The target is uS8, a protein of the small ribosomal subunit. Its site here is a patch of strands bordered by a helix and loops, where hydrophobic side chains lie among several lysines.

Target sequence: MYTDPIADYLTRVRNAVAANHKVVEIPASNLKKEITKILFDQGYILSYKFEQNTVQGSIKIALKYDKDTKEPVIKDIQRISKPGLRKYAGAAKLPRILNGLGIAIVSTSKGLMTGKQAKQLNVGGEVICYVY

Starting minibinder, 71 residues: GIEELEKLLDELMDFYFEIEDEYEEVERERDEEEGNEEDDEILEILEIIFEIMEIIFEVLNRRLRELARQQ

In silico complex, binder last:
Amino acid sequence: MYTDPIADYLTRVRNAVAANHKVVEIPASNLKKEITKILFDQGYILSYKFEQNTVQGSIKIALKYDKDTKEPVIKDIQRISKPGLRKYAGAAKLPRILNGLGIAIVSTSKGLMTGKQAKQLNVGGEVICYVY
Amino acid sequence: GIEELEKLLDELMDFYFEIEDEYEEVERERDEEEGNEEDDEILEILEIIFEIMEIIFEVLNRRLRELARQQ
Repeated sequence: MYTDPIADYLTRVRNAVAANHKVVEIPASNLKKEITKILFDQGYILSYKFEQNTVQGSIKIALKYDKDTKEPVIKDIQRISKPGLRKYAGAAKLPRILNGLGIAIVSTSKGLMTGKQAKQLNVGGEVICYVY
Repeated sequence: GIEELEKLLDELMDFYFEIEDEYEEVERERDEEEGNEEDDEILEILEIIFEIMEIIFEVLNRRLRELARQQ
């Protein structure tokens, strides 16, 4: 039996985007917070807030939509490495995984970062997800 | 300062969630009542508010980033 809180986070974002909602609220964890920061830094979400409204806390996200087309900036988010089947990539192989359509979020010895950042630092790691 | 901008962003997020809740409530009322011009006008105003708030988010976050670099 496998549980995957990261997959749950990604699904909640995906569902909110598909429904054209302006916001989404998700139960917090340290890894989810780091993913959220990367999404903001990369321009995929408008803003975010970490709120300690419960013991676990929550992540509040303002979703981003194109001003002209009204389409969501996040087209898709795909869970890659799962508890039942972990996926790793060396620094040299990171460009092949991305094919240039979006970003990869990678867990490395130097922290959670984009695949591009990991390549610049010459580190590999666990490929958490792709964001388009 | 940085603390003031963070507080403003926090309050802006709370307001953004409140406006989304109001939008969904008005939308539900419109769907339950056969066409309502007043609800349509309210939804249009709320959309304008969303657009304004999006600009404010971008401005505040940009200024916060600028101030963080100066420290």

All structures and changes in binding described here are computed by a model, not measured.

The binder's first helix lies across the target's strands, setting M13, Y16 and F17 against a surface that includes target V23, K60 and A62. Its second helix brings F57 to target L46 and S47. Around them, acidic binder residues pair with target K22, K49 and K70. Each step mutates the parent sequence, meaning the best design so far.

The first step combines E24D in the first helix with F50S in the second. E24 only grazes target H21, while F50 rests against target K22. The variant is predicted to bind more weakly and is dropped. S50 still reaches K22, and binder E47 gains a salt bridge to that lysine, but binder E20 loses its hydrogen bond to the K22 backbone and F17 leaves target V24. Serine may cover the lysine's hydrocarbon stem too poorly, though E24D could also contribute.

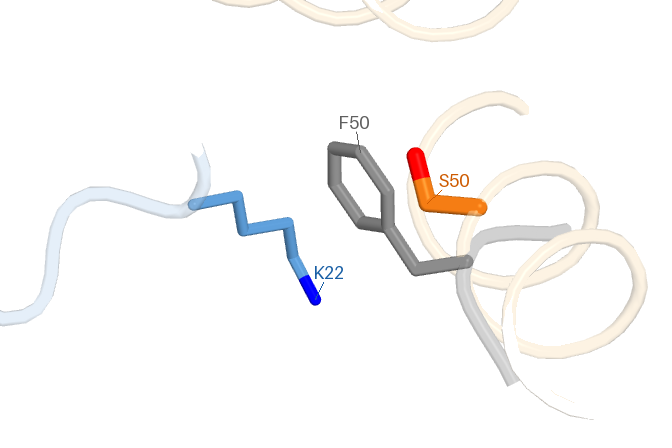
F50S beside target K22, with the old side chain in gray, the new one in orange and the target in blue. The close-ups each come from a single predicted structure, whose polar contacts are dashed; the description keeps to bonds found in a majority of the models.

D10Y replaces an aspartate that forms a salt bridge with target K49, and F57Q replaces the ring lying on target L46 and S47. Together they are predicted to weaken binding greatly. Y10 touches K49 without pairing with its charge, while Q57 meets target F40 and L46 and hydrogen-bonds to S47. Binder M13 and Y16 both lose target A62. The new polar contact probably does not repay the lost hydrophobic packing.

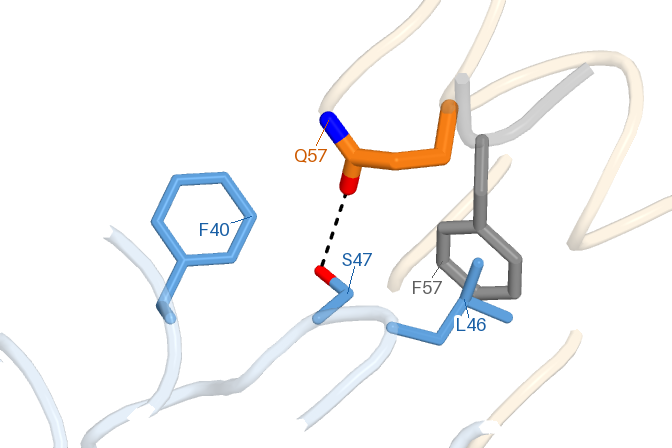
F57Q with target F40, L46 and S47.

F57W enlarges the ring on target L46 and S47, while R65L replaces an arginine that brushes target F40. This variant underperforms in silico by a wide margin. W57 contacts F40 and L46 but not S47, and in the other helix M13 loses target I61 and F17 loses target V24. The bulkier ring may disturb how both helices sit.

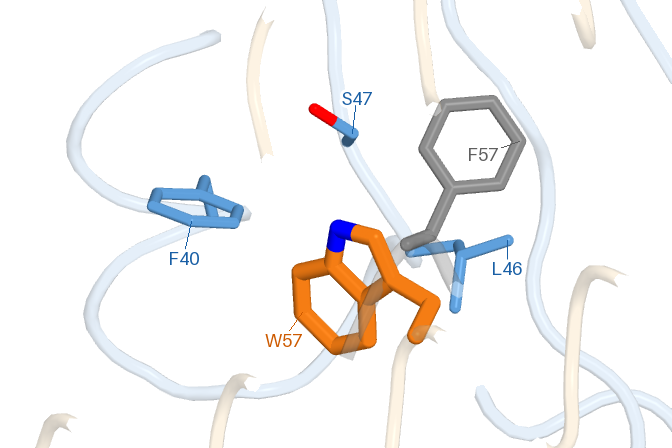
F57W with target F40, L46 and S47.

Next, D10E lengthens the acid paired with target K49, and F57Y adds a hydroxyl to the ring on target L46 and S47. The design is predicted to bind far more weakly. The model cannot place it reliably on the target, so there are no contacts to explain why such conservative mutations cost so much.

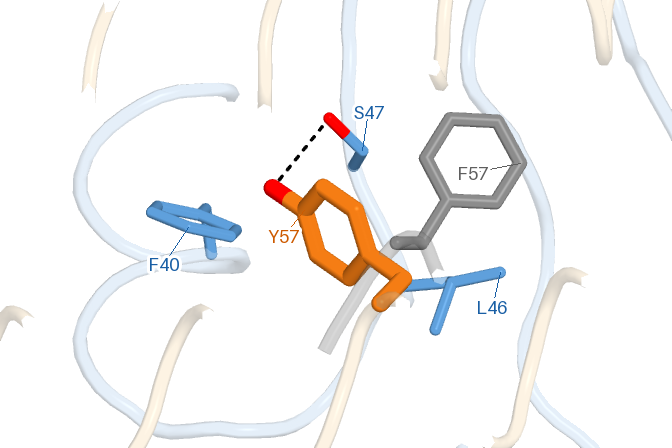
F57Y near target F40, L46 and S47.

The starting design, still the parent sequence, now receives E24I and N61H. E24 lies just within reach of target H21, and N61 sits against target F40. The result is predicted to bind more tightly, and both mutations are carried forward. I24 settles against H21, while H61 keeps F40 and adds packing and a hydrogen bond with target S47. Binder F17 also reaches target E25. Either mutation could account for the gain, since each fills out an edge of the interface.

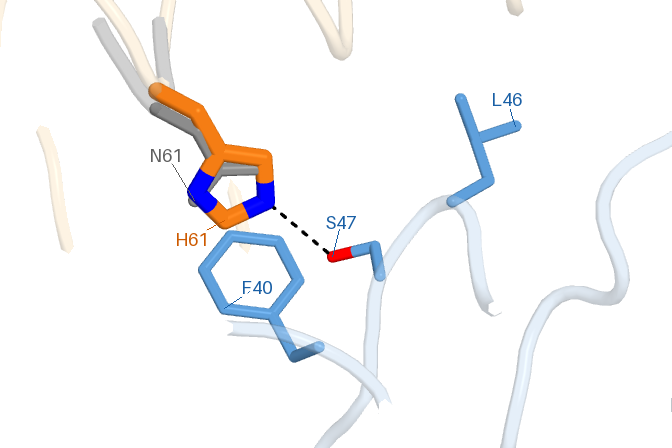
N61H with target F40, L46 and S47.

M13F alters the methionine nestled among target S47, Y48, K49, K60, I61 and A62. It comes with I55A, at a second-helix position with no lasting target contact. The pair is predicted to weaken binding. F13 touches the same residues, but neighbouring packing suffers: binder F17 loses target V24, and E20 trades packing on target V23 for a hydrogen bond to its backbone. A rigid ring may fit this hollow less well than a flexible chain.

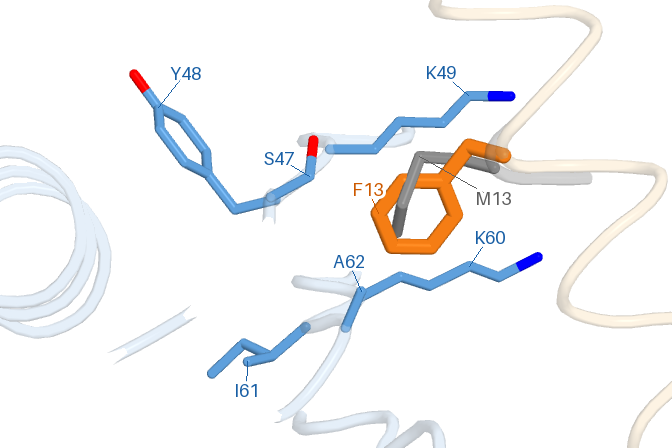
M13F among target S47, Y48, K49, K60, I61 and A62.

D10E extends the partner of target K49, this time alongside E54R, which reverses a charge that pairs with target K22 and lies against L46. The variant underperforms the parent sequence in silico. E10 and R54 still touch K49 and L46 respectively, but both salt bridges are gone. Binder E47 picks up K22, apparently without making up the loss, and an arginine is plausibly ill suited to a position so near that lysine.

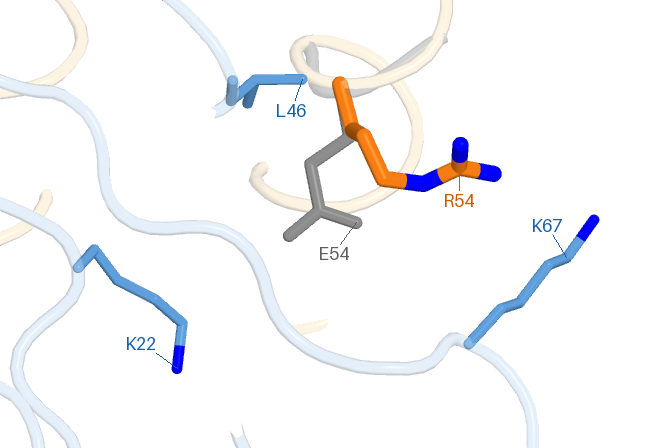
E54R with target K22, L46 and K67.

F17Y adds a hydroxyl to the ring covering target V23, V24, E25 and K60, and I55M changes a residue outside the interface. This design is predicted to bind more weakly. Y17 keeps V23 and K60 and hydrogen-bonds to the backbone of V24 and E25. Meanwhile, binder M13 loses target S47 and Y48, and D10 loses its salt bridge. Satisfying the hydroxyl may pull the helix away from better contacts.

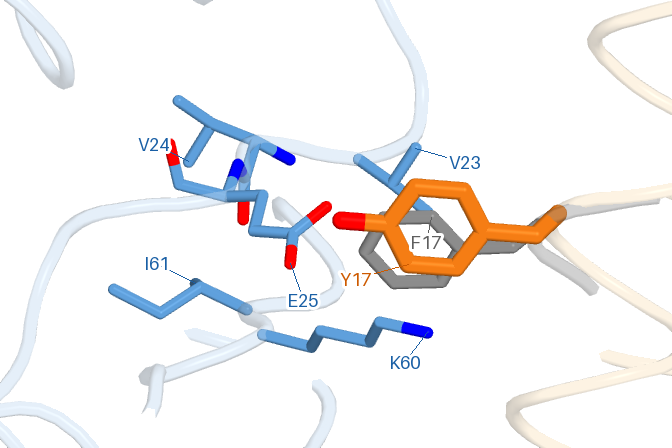
F17Y with target V23, V24, E25, K60 and I61.

M13I and F17R change both the methionine in the hollow between target S47 and A62 and the ring beside target V23 and E25. Predicted binding is essentially unchanged, and the parent sequence stays. I13 falls short of target I61 and A62. R17 keeps V23 and forms a salt bridge with E25, though it lies near the like charge of target K60, which now pairs with binder D14. New charge pairs may roughly offset the reduced packing.

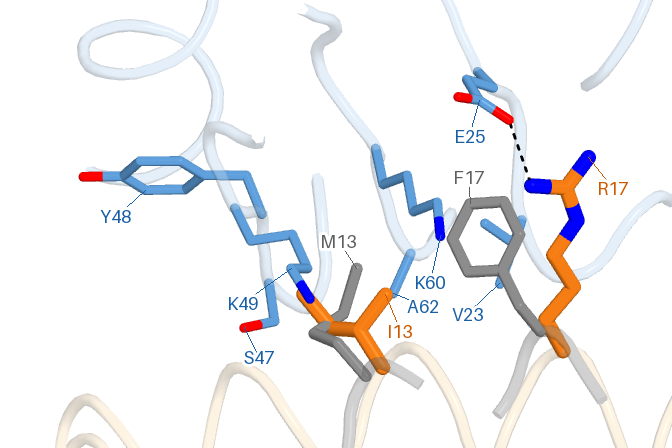
M13I and F17R with target V23, E25, S47, Y48, K49, K60 and A62.

D10S removes the charge facing target K49, and F57L puts an aliphatic side chain in place of the ring on target L46 and S47. The combination is predicted to weaken binding. S10 hydrogen-bonds to K49, with one bond involving backbone, and L57 retains the ring's partners, but binder M13 loses target I61. Leucine may cover this patch less fully than phenylalanine does.

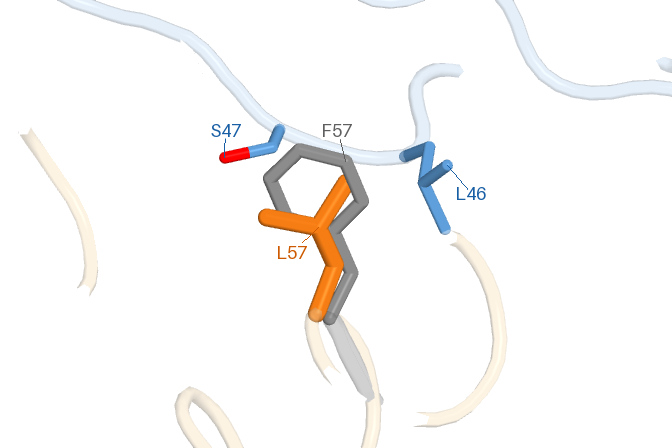
F57L against target L46 and S47.

Another step joins D10E, at the salt bridge to target K49, with H61M, which replaces the histidine that lies on target F40 and hydrogen-bonds to S47. In silico, the variant underperforms severely. No dependable binding geometry emerges, so contacts cannot locate the cause. Methionine would lack histidine's ring and hydrogen bonding, but the longer acid may also be responsible.

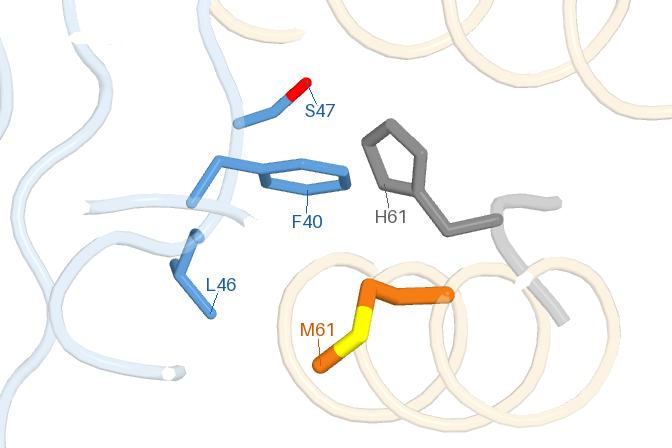
H61M near target F40, L46 and S47.

D10S is now paired with F50L, changing the aspartate bridged to target K49 and the ring resting on target K22. The design outperforms the parent sequence in silico and takes its place. S10 again packs against K49 and hydrogen-bonds to it, L50 stays on K22, and binder E47 gains a salt bridge to K22. Hydrogen bonds may substitute well for the charge pair, and leucine may cover the lysine's stem better than serine did, though neither mutation is tested alone. The result also points to F57L as the likelier liability in the earlier pairing with D10S.

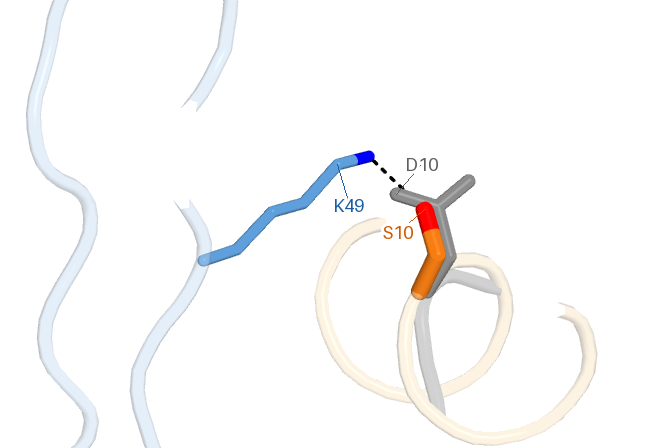
D10S beside target K49.

On this new parent sequence, L50F restores the ring at target K22, and E51W replaces a binder glutamate paired with target K70. These mutations are predicted to weaken binding. F50 still touches K22, but W51 finds no stable partner, and binder E47 loses its bridge to K22. The forfeited charge pairs are a likely cause.

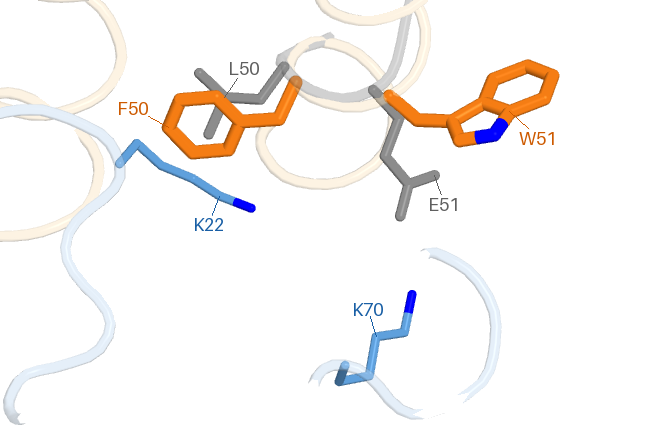
L50F and E51W with target K22 and K70.

I42A and R69A trim side chains near opposite ends of the second helix, neither in regular contact with the target. Predicted binding holds level, and the mutations are not kept. The alanines also stay clear of the target, which probably explains the indifference.

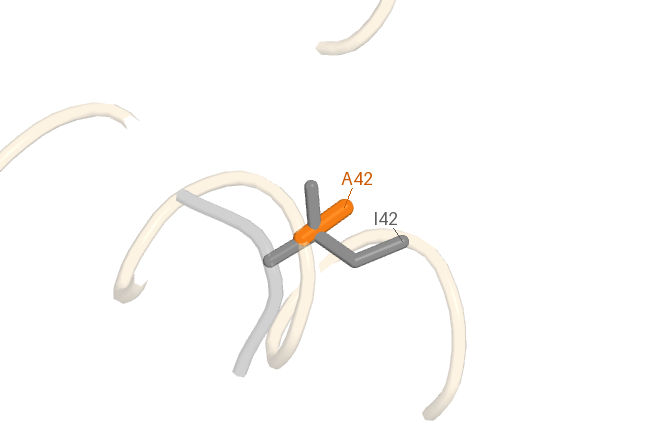
I42A, with no target residue close enough to be drawn.

E18D in the first helix and V59A in the second shorten residues that do not engage the target. The variant performs about as well in silico as the parent sequence, which is retained. Neither new side chain forms a lasting contact, suggesting that these positions tolerate modest change.

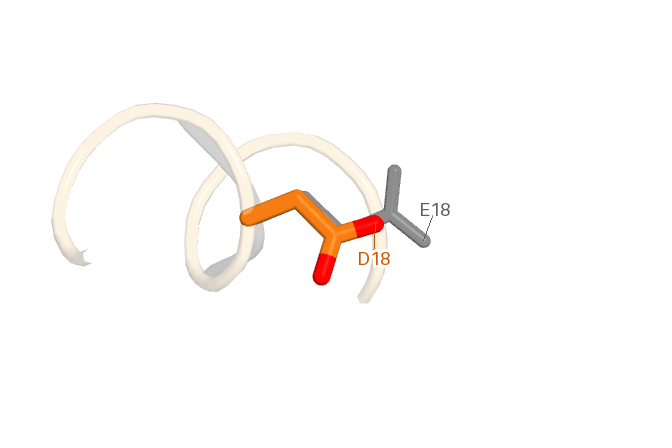
E18D, with no target residue near enough to show.

Y23R in the first helix and D40S in the second also replace residues without a settled target partner. The prediction shows little change in binding, and neither is adopted. R23 skims target N20 and H21, while S40 remains apart. Binder E47 loses its salt bridge to target K22, which suggests that this particular pair is dispensable.

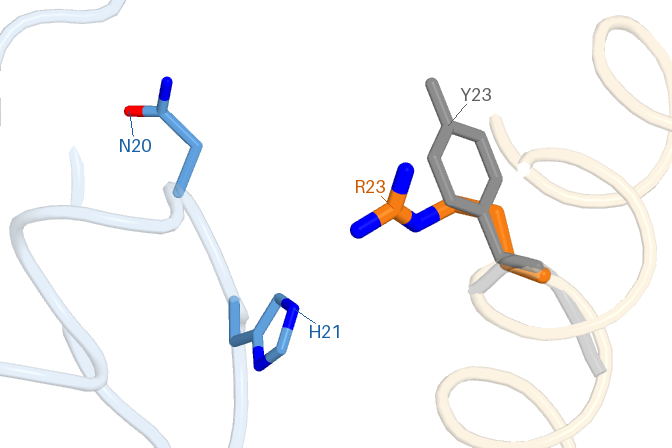
Y23R near target N20 and H21.

M13E puts an acid in place of the methionine surrounded by target S47, Y48, K49, K60, I61 and A62, while F57W enlarges the ring on target L46 and S47. The variant is predicted to bind far more weakly, and the parent sequence stands. The model settles on no trustworthy arrangement of the complex, so contacts offer no explanation. Burying a charge in the methionine's hollow is probably costly, and tryptophan at 57 also features in an earlier large loss, so either mutation or both may be responsible.

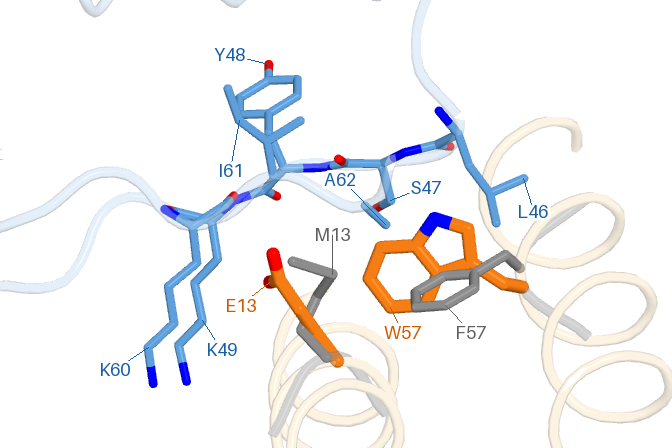
M13E and F57W, laid onto the pose of the parent sequence, with target L46, S47, Y48, K49, K60, I61 and A62.

The best design overall carries D10S, E24I, F50L and N61H. It is predicted to bind far more tightly than the starting design, and its interface is modelled with confidence.

Final sequence: GIEELEKLLSELMDFYFEIEDEYIEVERERDEEEGNEEDDEILEILEIILEIMEIIFEVLHRRLRELARQQ

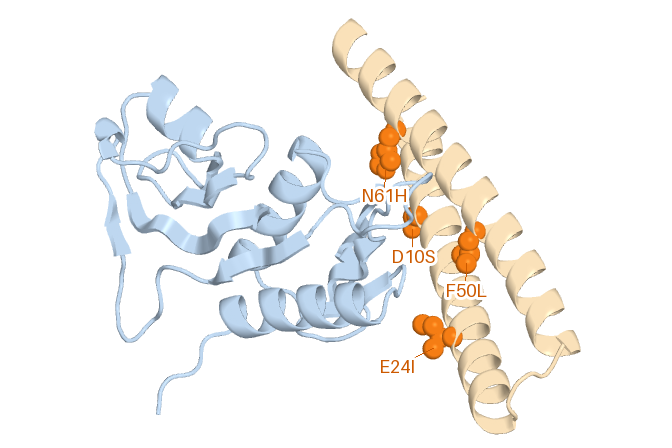
The final complex, with the target in pale blue, the binder in pale orange and side chains that differ from the start as orange spheres.

The predictions favor a binder with a closely fitted hydrophobic centre: a flexible M13 in the hollow lined by target S47 to K49 and K60 to A62, Y16 and F17 around target V23, and F57 on target L46 and S47. Every variant that replaces F57 underperforms in silico, although mutations always come in pairs, so individual preferences remain inferences. At the edges, the favored binder residues are a small hydrogen-bonding S10 at target K49, aliphatic I24 and L50 at target H21 and K22, and H61, which offers a ring to target F40 and a hydrogen bond to S47. Binder acids D14, E51 and E54 complement target K49, K70 and K22 respectively, while binder E20 holds the K22 backbone.

The predictions argue against a bulky ring or an acid at binder position 13, a hydroxyl on the rings at 17 or 57, tryptophan at 57, glutamate at 10, serine at 50, and giving up the acids at 51 and 54. They also caution against adding a hydrogen bond at the expense of the central packing.